The target was a carrier domain-containing protein from unclassified Candidatus Omnitrophota.

Target sequence: MPNENEDQLRKEVFERLKRVLMDLLRVFHEEAPENQPTIEMDTDVVHDLGVDSIETLDLMNAIEEEFKINPNLSEANTKRKVGQIVDYIIELSNK

Starting minibinder sequence: MSRRERVRRAVRRYRRVVRTLLRHVYENGGGGREEEIYELAERILDLIDKLAEAESDKEVEKYAKEIEPLLKLLIYIVLNA

Computed backbone of the complex, before any changes:
């Protein structure tokens, strides 16, 4: 069942990305664990999480390390929703 | 978190962002703005070095306030090159 494998891969990448995001947000915003934001596929990292341009680069670098991929800076900068970032990570992992 | 650890983390973070931007420019070019990009990056790196040697909370705040707008400007220039 191809769709089941794709759905499972998306969920696995999402959970790993979520951990990366939460770690970065805690460090950069110095927030206590009880104040952690809700992160879902349709979460907008700029609008919903308040990520600025410096933090966007930090996220890209953290994704590069976690997933062992080489994102293009300009293309990565167009991805605002978590689900778009998940799909981009999967796309780069297949190359 | 101690001032020393905050400073160490900030310095590492800023240096890595500059490195990512310069790698991008090396690989893709700077759209004819390479000299401007490298001059701004050098200025930012000099300020980061001063932040790394800051001896008071006042100095930390001073250099961070100088670094962040310049770094955001560099990001903007590189992404629009």
């Amino acid at each position: 069942m191809p769709n089941e494998n794709e759905d499972q891969l998306r969920k696995e990448v999402f959970e790993r990305l979520k951990r990366v995001l939460m770690d970065l947000l805690r460090v950069f915003h110095e927030e206590a664990p009880e104040n952690q934001p809700t992160i879902e596929m349709d979460t907008d990292v700029v609008h919903d999480l308040g990520v600025d341009s410096i933090e966007t680069l930090d996220l890209m670098n953290a994704i590069e390390e976690e997933f062992k991929i080489n994102p293009n800076l300009s293309e990565a900068n167009t991805k605002r929703k978590v689900g778009q970032i998940v799909d981009y990570i999967i796309e780069l992992s297949n190359k | 978190m101690s001032r020393r650890e905050r400073v160490r983390r900030a310095v590492r973070r800023y240096r890595r962002v500059v490195r990512t931007l310069l790698r991008h420019v090396y690989e893709n070019g700077g759209g004819g703005r390479e000299e401007e990009i490298y001059e701004l990056a050098e200025r930012i790196l000099d300020l980061i070095d001063k932040l790394a040697e800051a001896e008071s909370d006042k100095e930390v705040e001073k250099y961070a306030k100088e670094i962040e707008p310049l770094l955001k400007l560099l990001i903007y220039i590189v992404l629009n090159a």

All structures and outcomes here came from computer models, and none was checked by experiment.

The first mutant carried R4E, at a position in the binder's first helix where the arginine had no lasting contact with the target. The swap made essentially no difference to predicted complex formation. The glutamate did not engage the target either, so the charge reversal was probably too far from the interface to matter. The starting design remained the reference, meaning the best design so far, from which each new mutant was made.

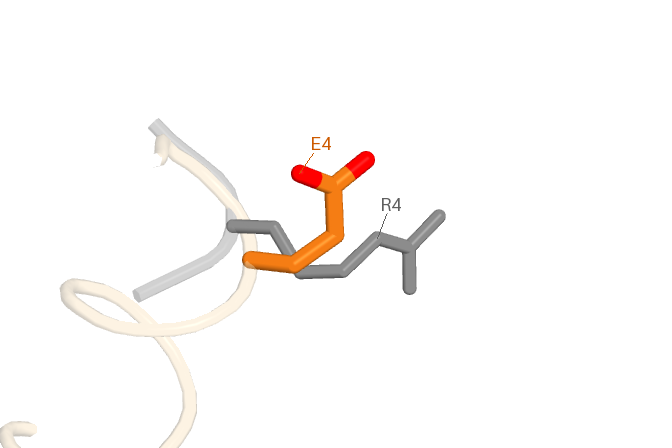
R4E, with no target residue near enough to draw; close-ups show the old side chain in gray, the new one in orange and target residues in blue. Only one of the repeated predictions is pictured each time, with dashes for its possible hydrogen bonds; a bond that most other predictions lack is treated as absent in the text.

V17H replaced a first-helix valine that lay against target L57. It left the design a stronger predicted binder. The histidine kept the L57 contact and also reached target D58, forming a hydrogen bond, while binder H24 gained a hydrogen bond to target S74. Histidine seemed to suit this boundary between nonpolar and acidic surface because its ring can rest on a leucine while donating a hydrogen bond to a carboxylate. This mutant became the reference.

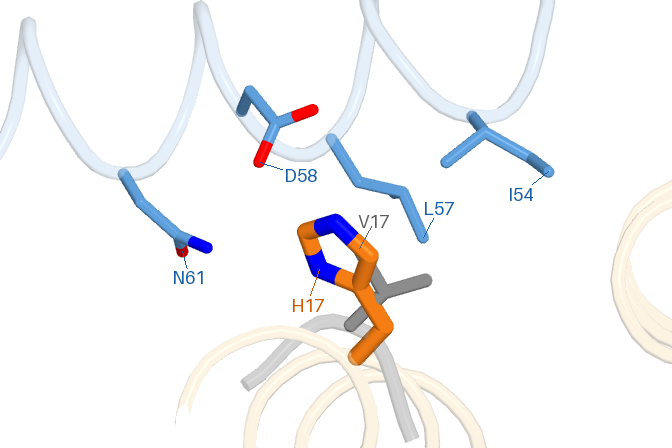
V17H beside target I54, L57, D58 and N61.

E42D shortened an acidic side chain in the binder's second helix that had no regular partner on the target. Predicted affinity was about the same as the reference's. The aspartate likewise stayed out of the interface and preserved the charge, so little had changed. The swap was not kept.

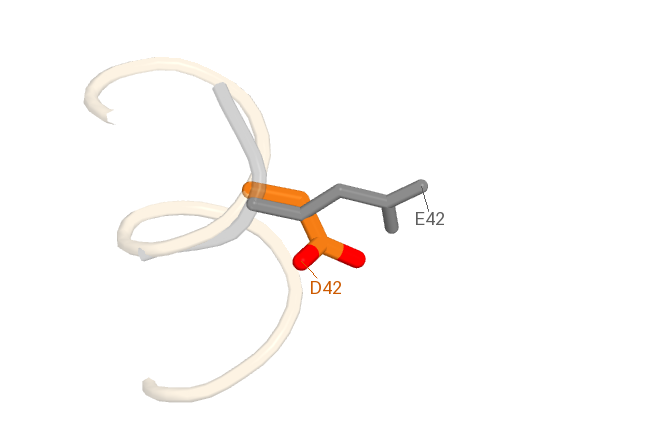
E42D, with no target residue close enough to show.

The next mutant combined L21S and E68G. Binder L21, in the first helix, touched target L57, and binder E68, in the third, touched target I54. Relative to the reference, the pair seemed to strongly disfavor complex formation. The model could not place the mutant reliably, so no new contacts could be read. Serine removes most of leucine's nonpolar surface, while glycine has no side chain and tends to destabilize helices. Either could have been responsible, and both were dropped.

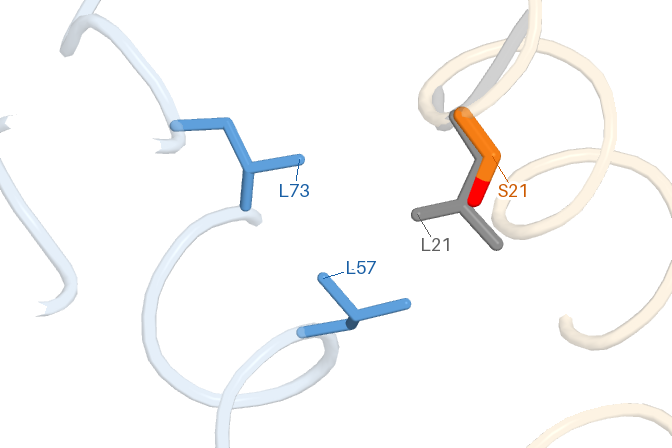
L21S near target L57 and L73, with the mutant overlaid on the reference's pose.

L71Y and V78M both changed the third helix, where L71 rested against target I54 and V78 only grazed target L73. The prediction was that together they greatly weakened binding. No trustworthy bound arrangement emerged. Both replacements were larger and may have crowded the interface or the binder's own core, though their effects could not be separated. The reference stood.

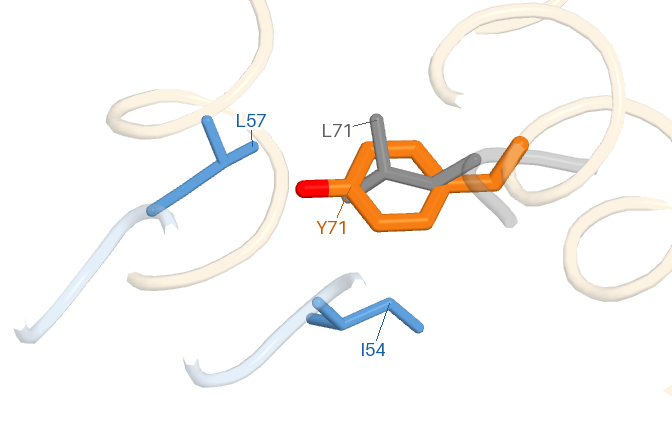
L71Y alongside target I54 and L57.

I75T and L79F also fell in the third helix. Binder I75 nestled among target S53, I54 and L57, and binder L79 lay against target L73 and N77. Modelled binding was much worse than the reference's. The threonine held on to S53 alone, the phenylalanine kept the leucine's partners, and binder E68 lost touch with I54. A smaller, more polar residue at 75 plausibly left the I54 and L57 patch poorly covered, but L79F could have contributed too. Neither was kept.

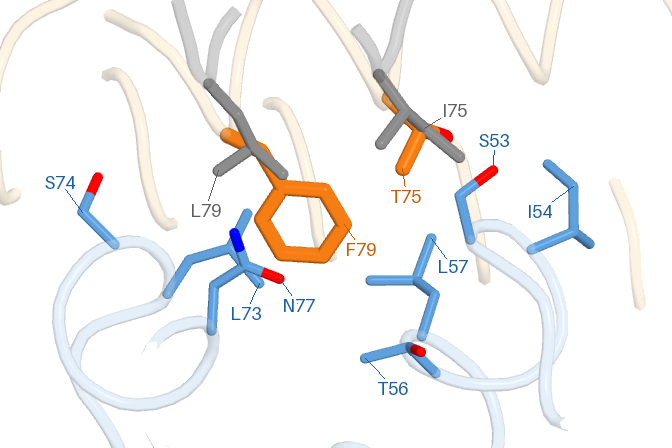
L79F and I75T among target S53, I54, T56, L57, L73, S74 and N77.

Another mutant paired L21N with E68G, changing the binder leucine that met target L57 and the glutamate that met target I54. The consequence for predicted complex formation was a large loss, and the binder's position was too uncertain to interpret. Asparagine, like serine, is a polar substitute for a nonpolar contact. However, both position 21 mutants also carried E68G, so the glycine alone might have explained both results. The pair was discarded.

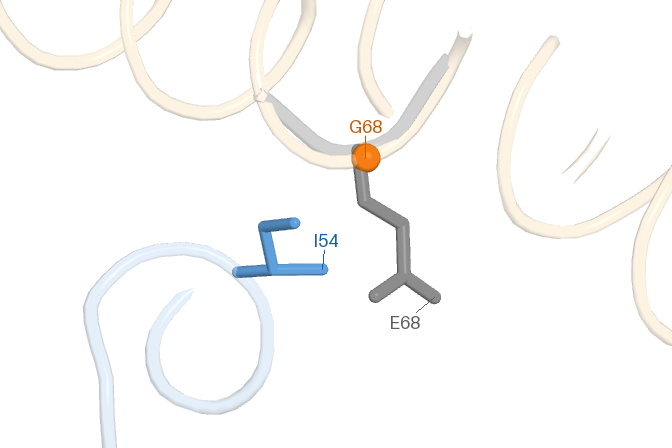
E68G next to target I54, with the mutant superimposed on the reference's pose.

R16K came with E39S. Binder R16, in the first helix, touched target N61 and formed a salt bridge with target E65, whereas E39, in the second helix, had no stable target contact. The swaps left a roughly equally good binder in the model. Lysine reproduced both interactions, and the serine stayed clear of the target. A long, positively charged side chain apparently sufficed at 16. With nothing gained, the reference was unchanged.

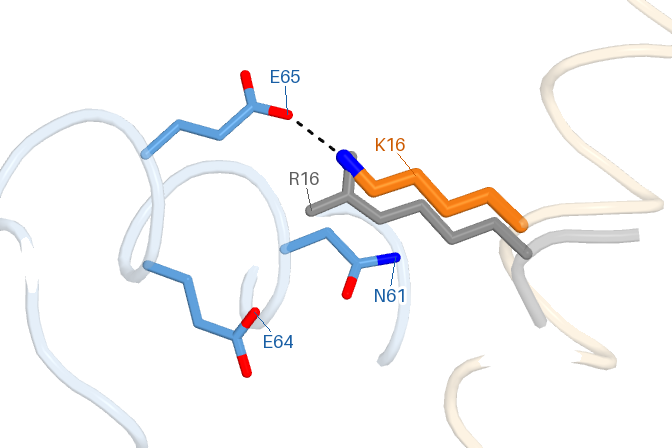
R16K with target N61, E64 and E65.

R13Y replaced a first-helix arginine that lay against target F28 and D58 and made a salt bridge with the latter. The mutant's predicted affinity was far lower than the reference's. Tyrosine touched target I54 and D58 and hydrogen-bonded to D58, but the F28 contact and the salt bridge were gone. A neutral hydrogen bond was probably a poor substitute for charge pairing, and the rigid ring may have fitted less well than the flexible arginine. R13 was retained.

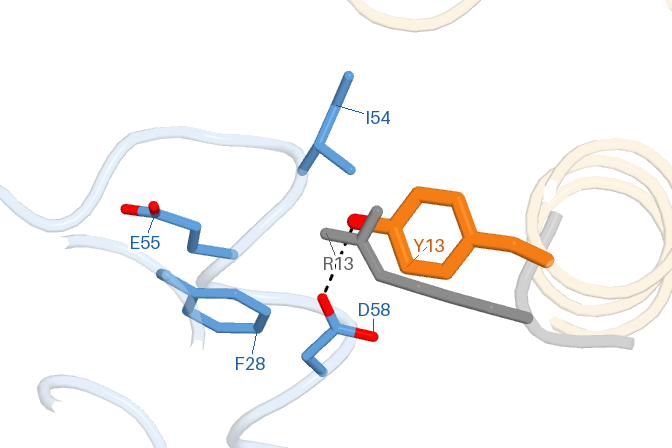
R13Y with target F28, I54, E55 and D58.

R13W and L79Y were then made together, replacing the binder arginine at target F28 and D58 and the leucine at target L73 and N77. In the model, they appeared to disfavor complex formation heavily. Tryptophan touched F28, I54 and D58, with a hydrogen bond to D58, and tyrosine kept the leucine's partners. Missing were the salt bridge and the hydrogen bond from binder H24 to target S74. The lost charge was a reasonable suspect, as was extra bulk at either site. Plentiful contacts did not guarantee a better design, and this one was set aside.

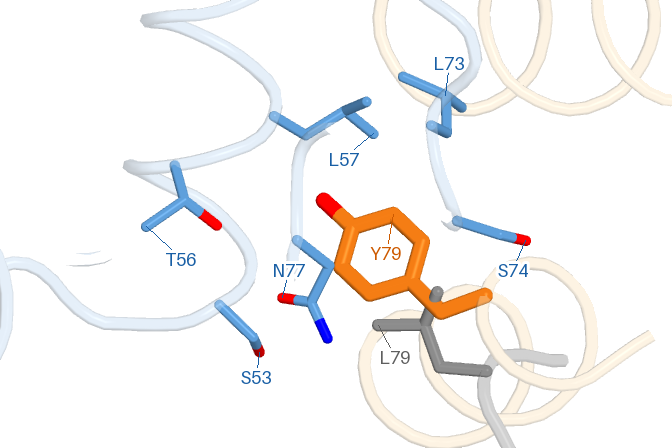
L79Y surrounded by target S53, T56, L57, L73, S74 and N77.

The next swaps were N28T, at a first-helix residue that brushed target N72, and L79N, at the leucine adjoining target L73 and N77. They were predicted to weaken binding. The threonine had no persistent target contact, and the new asparagine hydrogen-bonded to N77 but gave up the leucine's packing. That polar bond may not have repaid the lost nonpolar contact, although a cost from N28T could not be excluded. Neither swap went forward.

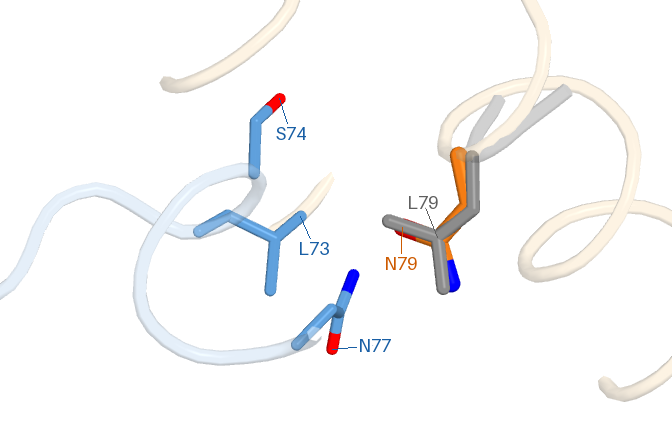
L79N facing target L73, S74 and N77.

H17V was combined with L47Y. Binder H17 touched target L57 and hydrogen-bonded to target D58, while L47, in the second helix, had no consistent target contact. Computed binding was worse than the reference's. Valine reached only L57, and the tyrosine stayed off the target. Binder L21 lost its L57 contact and binder H24 its bond to target S74, though binder R16 gained a hydrogen bond to the backbone of target N61. Undoing V17H was the likelier cause, but L47Y might have disturbed the fold. The reference was kept.

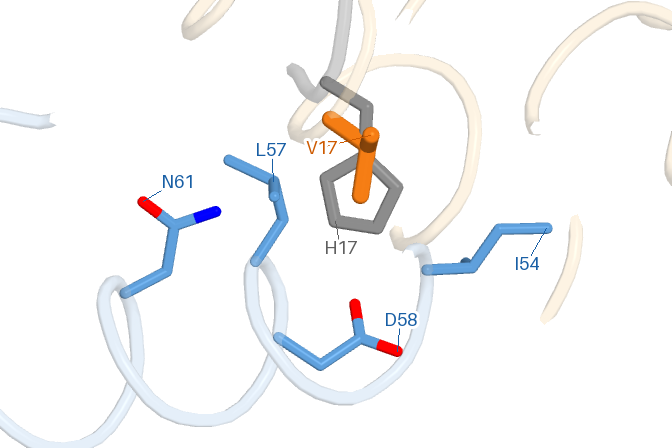
H17V near target I54, L57, D58 and N61.

L79F was next made alone, at the binder leucine touching target L73 and N77. The result was a loss in predicted complex formation. Phenylalanine kept both partners, while binder T20 gained contact with L73 and binder R13 no longer lay snugly against target D58. The larger ring may have nudged the binder out of its best alignment. The loss was smaller than that of the earlier pair with I75T, suggesting that the threonine had added a cost of its own. L79 stayed.

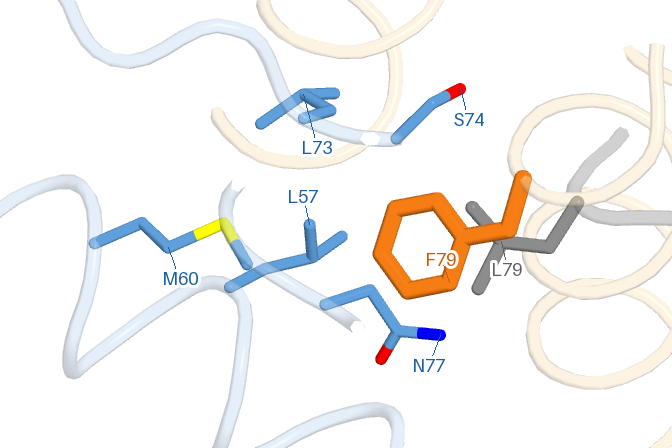
L79F amid target L57, M60, L73, S74 and N77.

R13L put a leucine in place of the binder arginine that touched target F28 and paired with target D58. It left a weaker predicted binder. The leucine merely skimmed D58 and no longer met F28. Shorter and uncharged, it apparently could supply neither the reach nor the charge pairing, and it was not adopted.

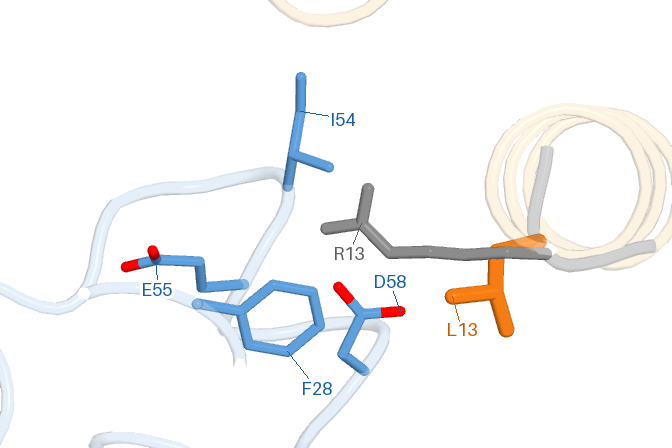
R13L opposite target F28, I54, E55 and D58.

R16V and H17W changed neighbors in the first helix. Binder R16 met target N61 and E65, and binder H17 met target L57 and D58. Affinity was predicted to be much lower than the reference's, and the model found no convincing way to seat the binder. Valine could not form the arginine's salt bridge, and tryptophan may have been too large for the histidine's space. The blame could not be divided, and both were dropped.

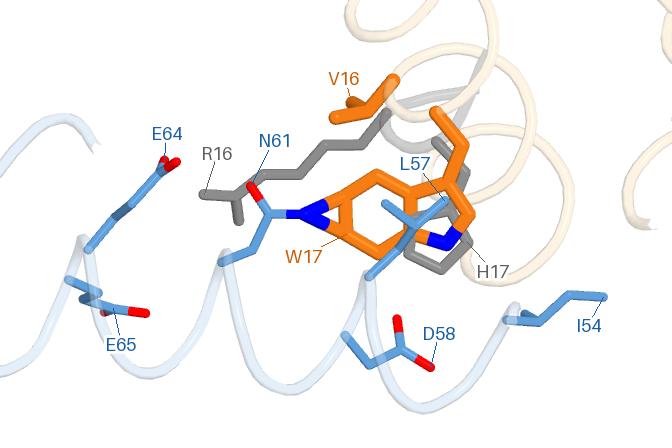
H17W and R16V with target I54, L57, D58, N61, E64 and E65.

R13Q exchanged the binder arginine at target F28 and D58 for a polar, neutral residue. Relative to the reference, it seemed to disfavor complex formation. Glutamine made only a glancing contact with D58. Aromatic, aliphatic and polar replacements had now all fared worse, and all lacked a positive charge, which supported the inference that the salt bridge mattered. The arginine remained.

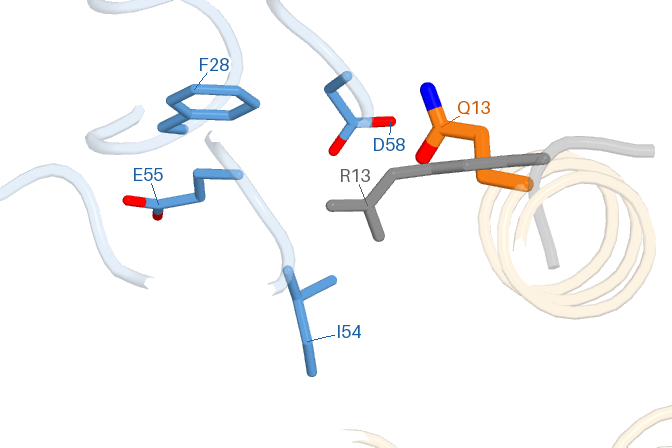
R13Q across from target F28, I54, E55 and D58.

L79D placed an acid where the binder's leucine had touched target L73 and N77. The model suggested that it weakened binding. Aspartate hydrogen-bonded to N77 but lost the packing, and binder H24 lost its bond to target S74. Binder R16 gained a hydrogen bond to the backbone of target N61 and closer contact with target E65. As with asparagine, a short polar group seemed a poor partner for L73, and since larger rings had also done worse, leucine's size and shape probably mattered too. The swap was discarded.

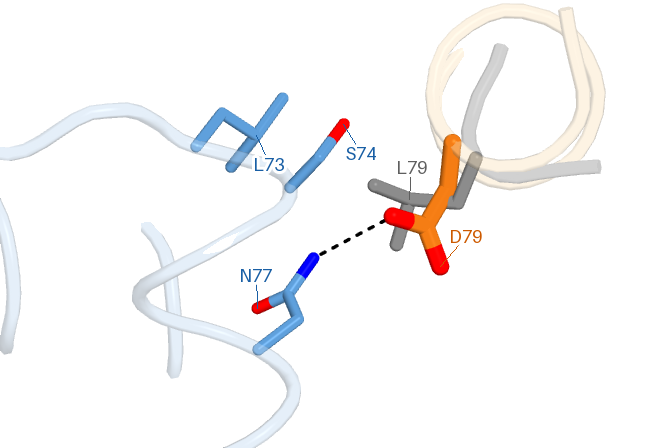
L79D beside target L73, S74 and N77.

A10L and T20A both lay in the first helix. Binder A10 had no sustained target contact, and T20 only lightly touched target M60 and N61 in the reference. Predicted binding was better than the reference's. The leucine stayed out of the interface, and the new alanine just reached target L73. Binder R16 switched its salt bridge from target E65 to D58, and binder L79 gained a backbone hydrogen bond with target S74. Alanine is smaller than threonine and favors helices more, so it may have let the binder settle closer, but neither swap was tested alone. Both entered the new reference.

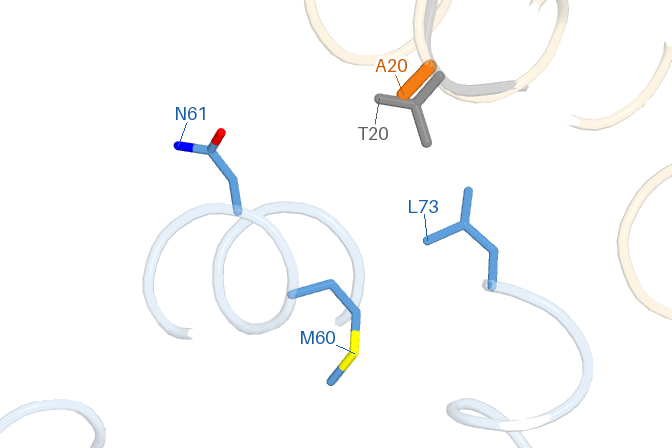
T20A with target M60, N61 and L73.

H17V was then made alone in this background, removing the binder histidine that touched target L57 and hydrogen-bonded to target D58. The consequence was a loss in predicted complex formation. Valine kept only L57. Binder R16 returned from D58 to target E65 and gained a backbone hydrogen bond with target N61, binder R23 paired with target E64, and binder L79 lost its backbone bond with target S74. The new interactions apparently did not compensate, reinforcing the view that histidine's hold on D58 was valuable. H17 was retained.

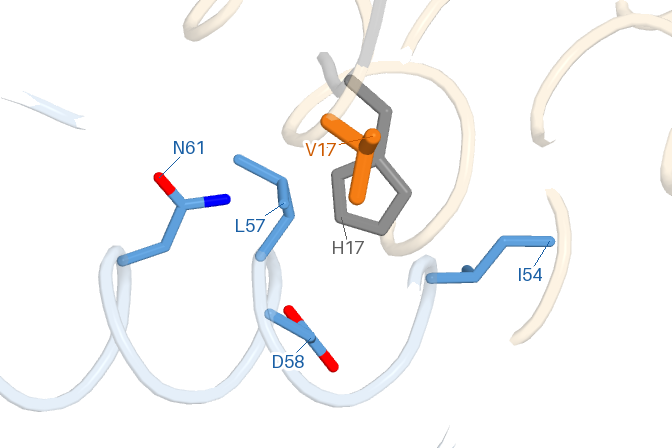
H17V set against target I54, L57, D58 and N61.

The best design overall carried A10L, V17H and T20A. It was predicted to bind far better than the starting design, with a confidently modelled interface.

Final sequence: MSRRERVRRLVRRYRRHVRALLRHVYENGGGGREEEIYELAERILDLIDKLAEAESDKEVEKYAKEIEPLLKLLIYIVLNA

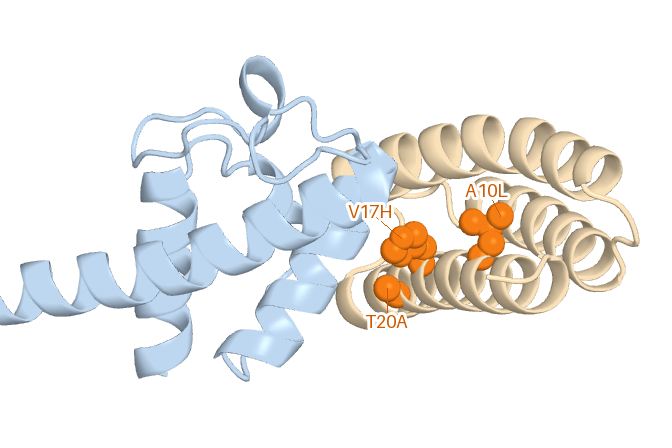
The whole final complex, with the target in pale blue, the binder in pale orange and the side chains that differ from the start as orange spheres.

Taken together, the predictions favored a binder whose first and third helices met the target's acidic D58 and covered its nonpolar I54, L57 and L73. Around D58, the best-supported choices were arginine at binder position 13, which also touched target F28, and histidine at 17, which also touched L57. Binder position 16 suited a long positive residue, with lysine matching arginine in the earlier background. Alanine at 20 and leucine at 10 were favored as a pair.

On the nonpolar surface, the predictions favored medium-sized aliphatic side chains: binder L79 against target L73 and N77 and, on evidence from double mutants, I75 against S53, I54 and L57, L21 against L57, and L71 against I54. At the margins, binder E68 and K72 also touched I54, while binder H24 and N28 hydrogen-bonded to target S74 and N72, though none was tested alone.

The predictions argued against neutral residues at binder position 13, valine at 17, and aromatic or short polar residues at 79. Less directly, they warned against polar residues at 21 or 75, glycine at 68, valine at 16, and added bulk at 17, 71 or 78. They favored hydrogen bonds that came on top of existing packing and charge pairing, rather than in exchange for them.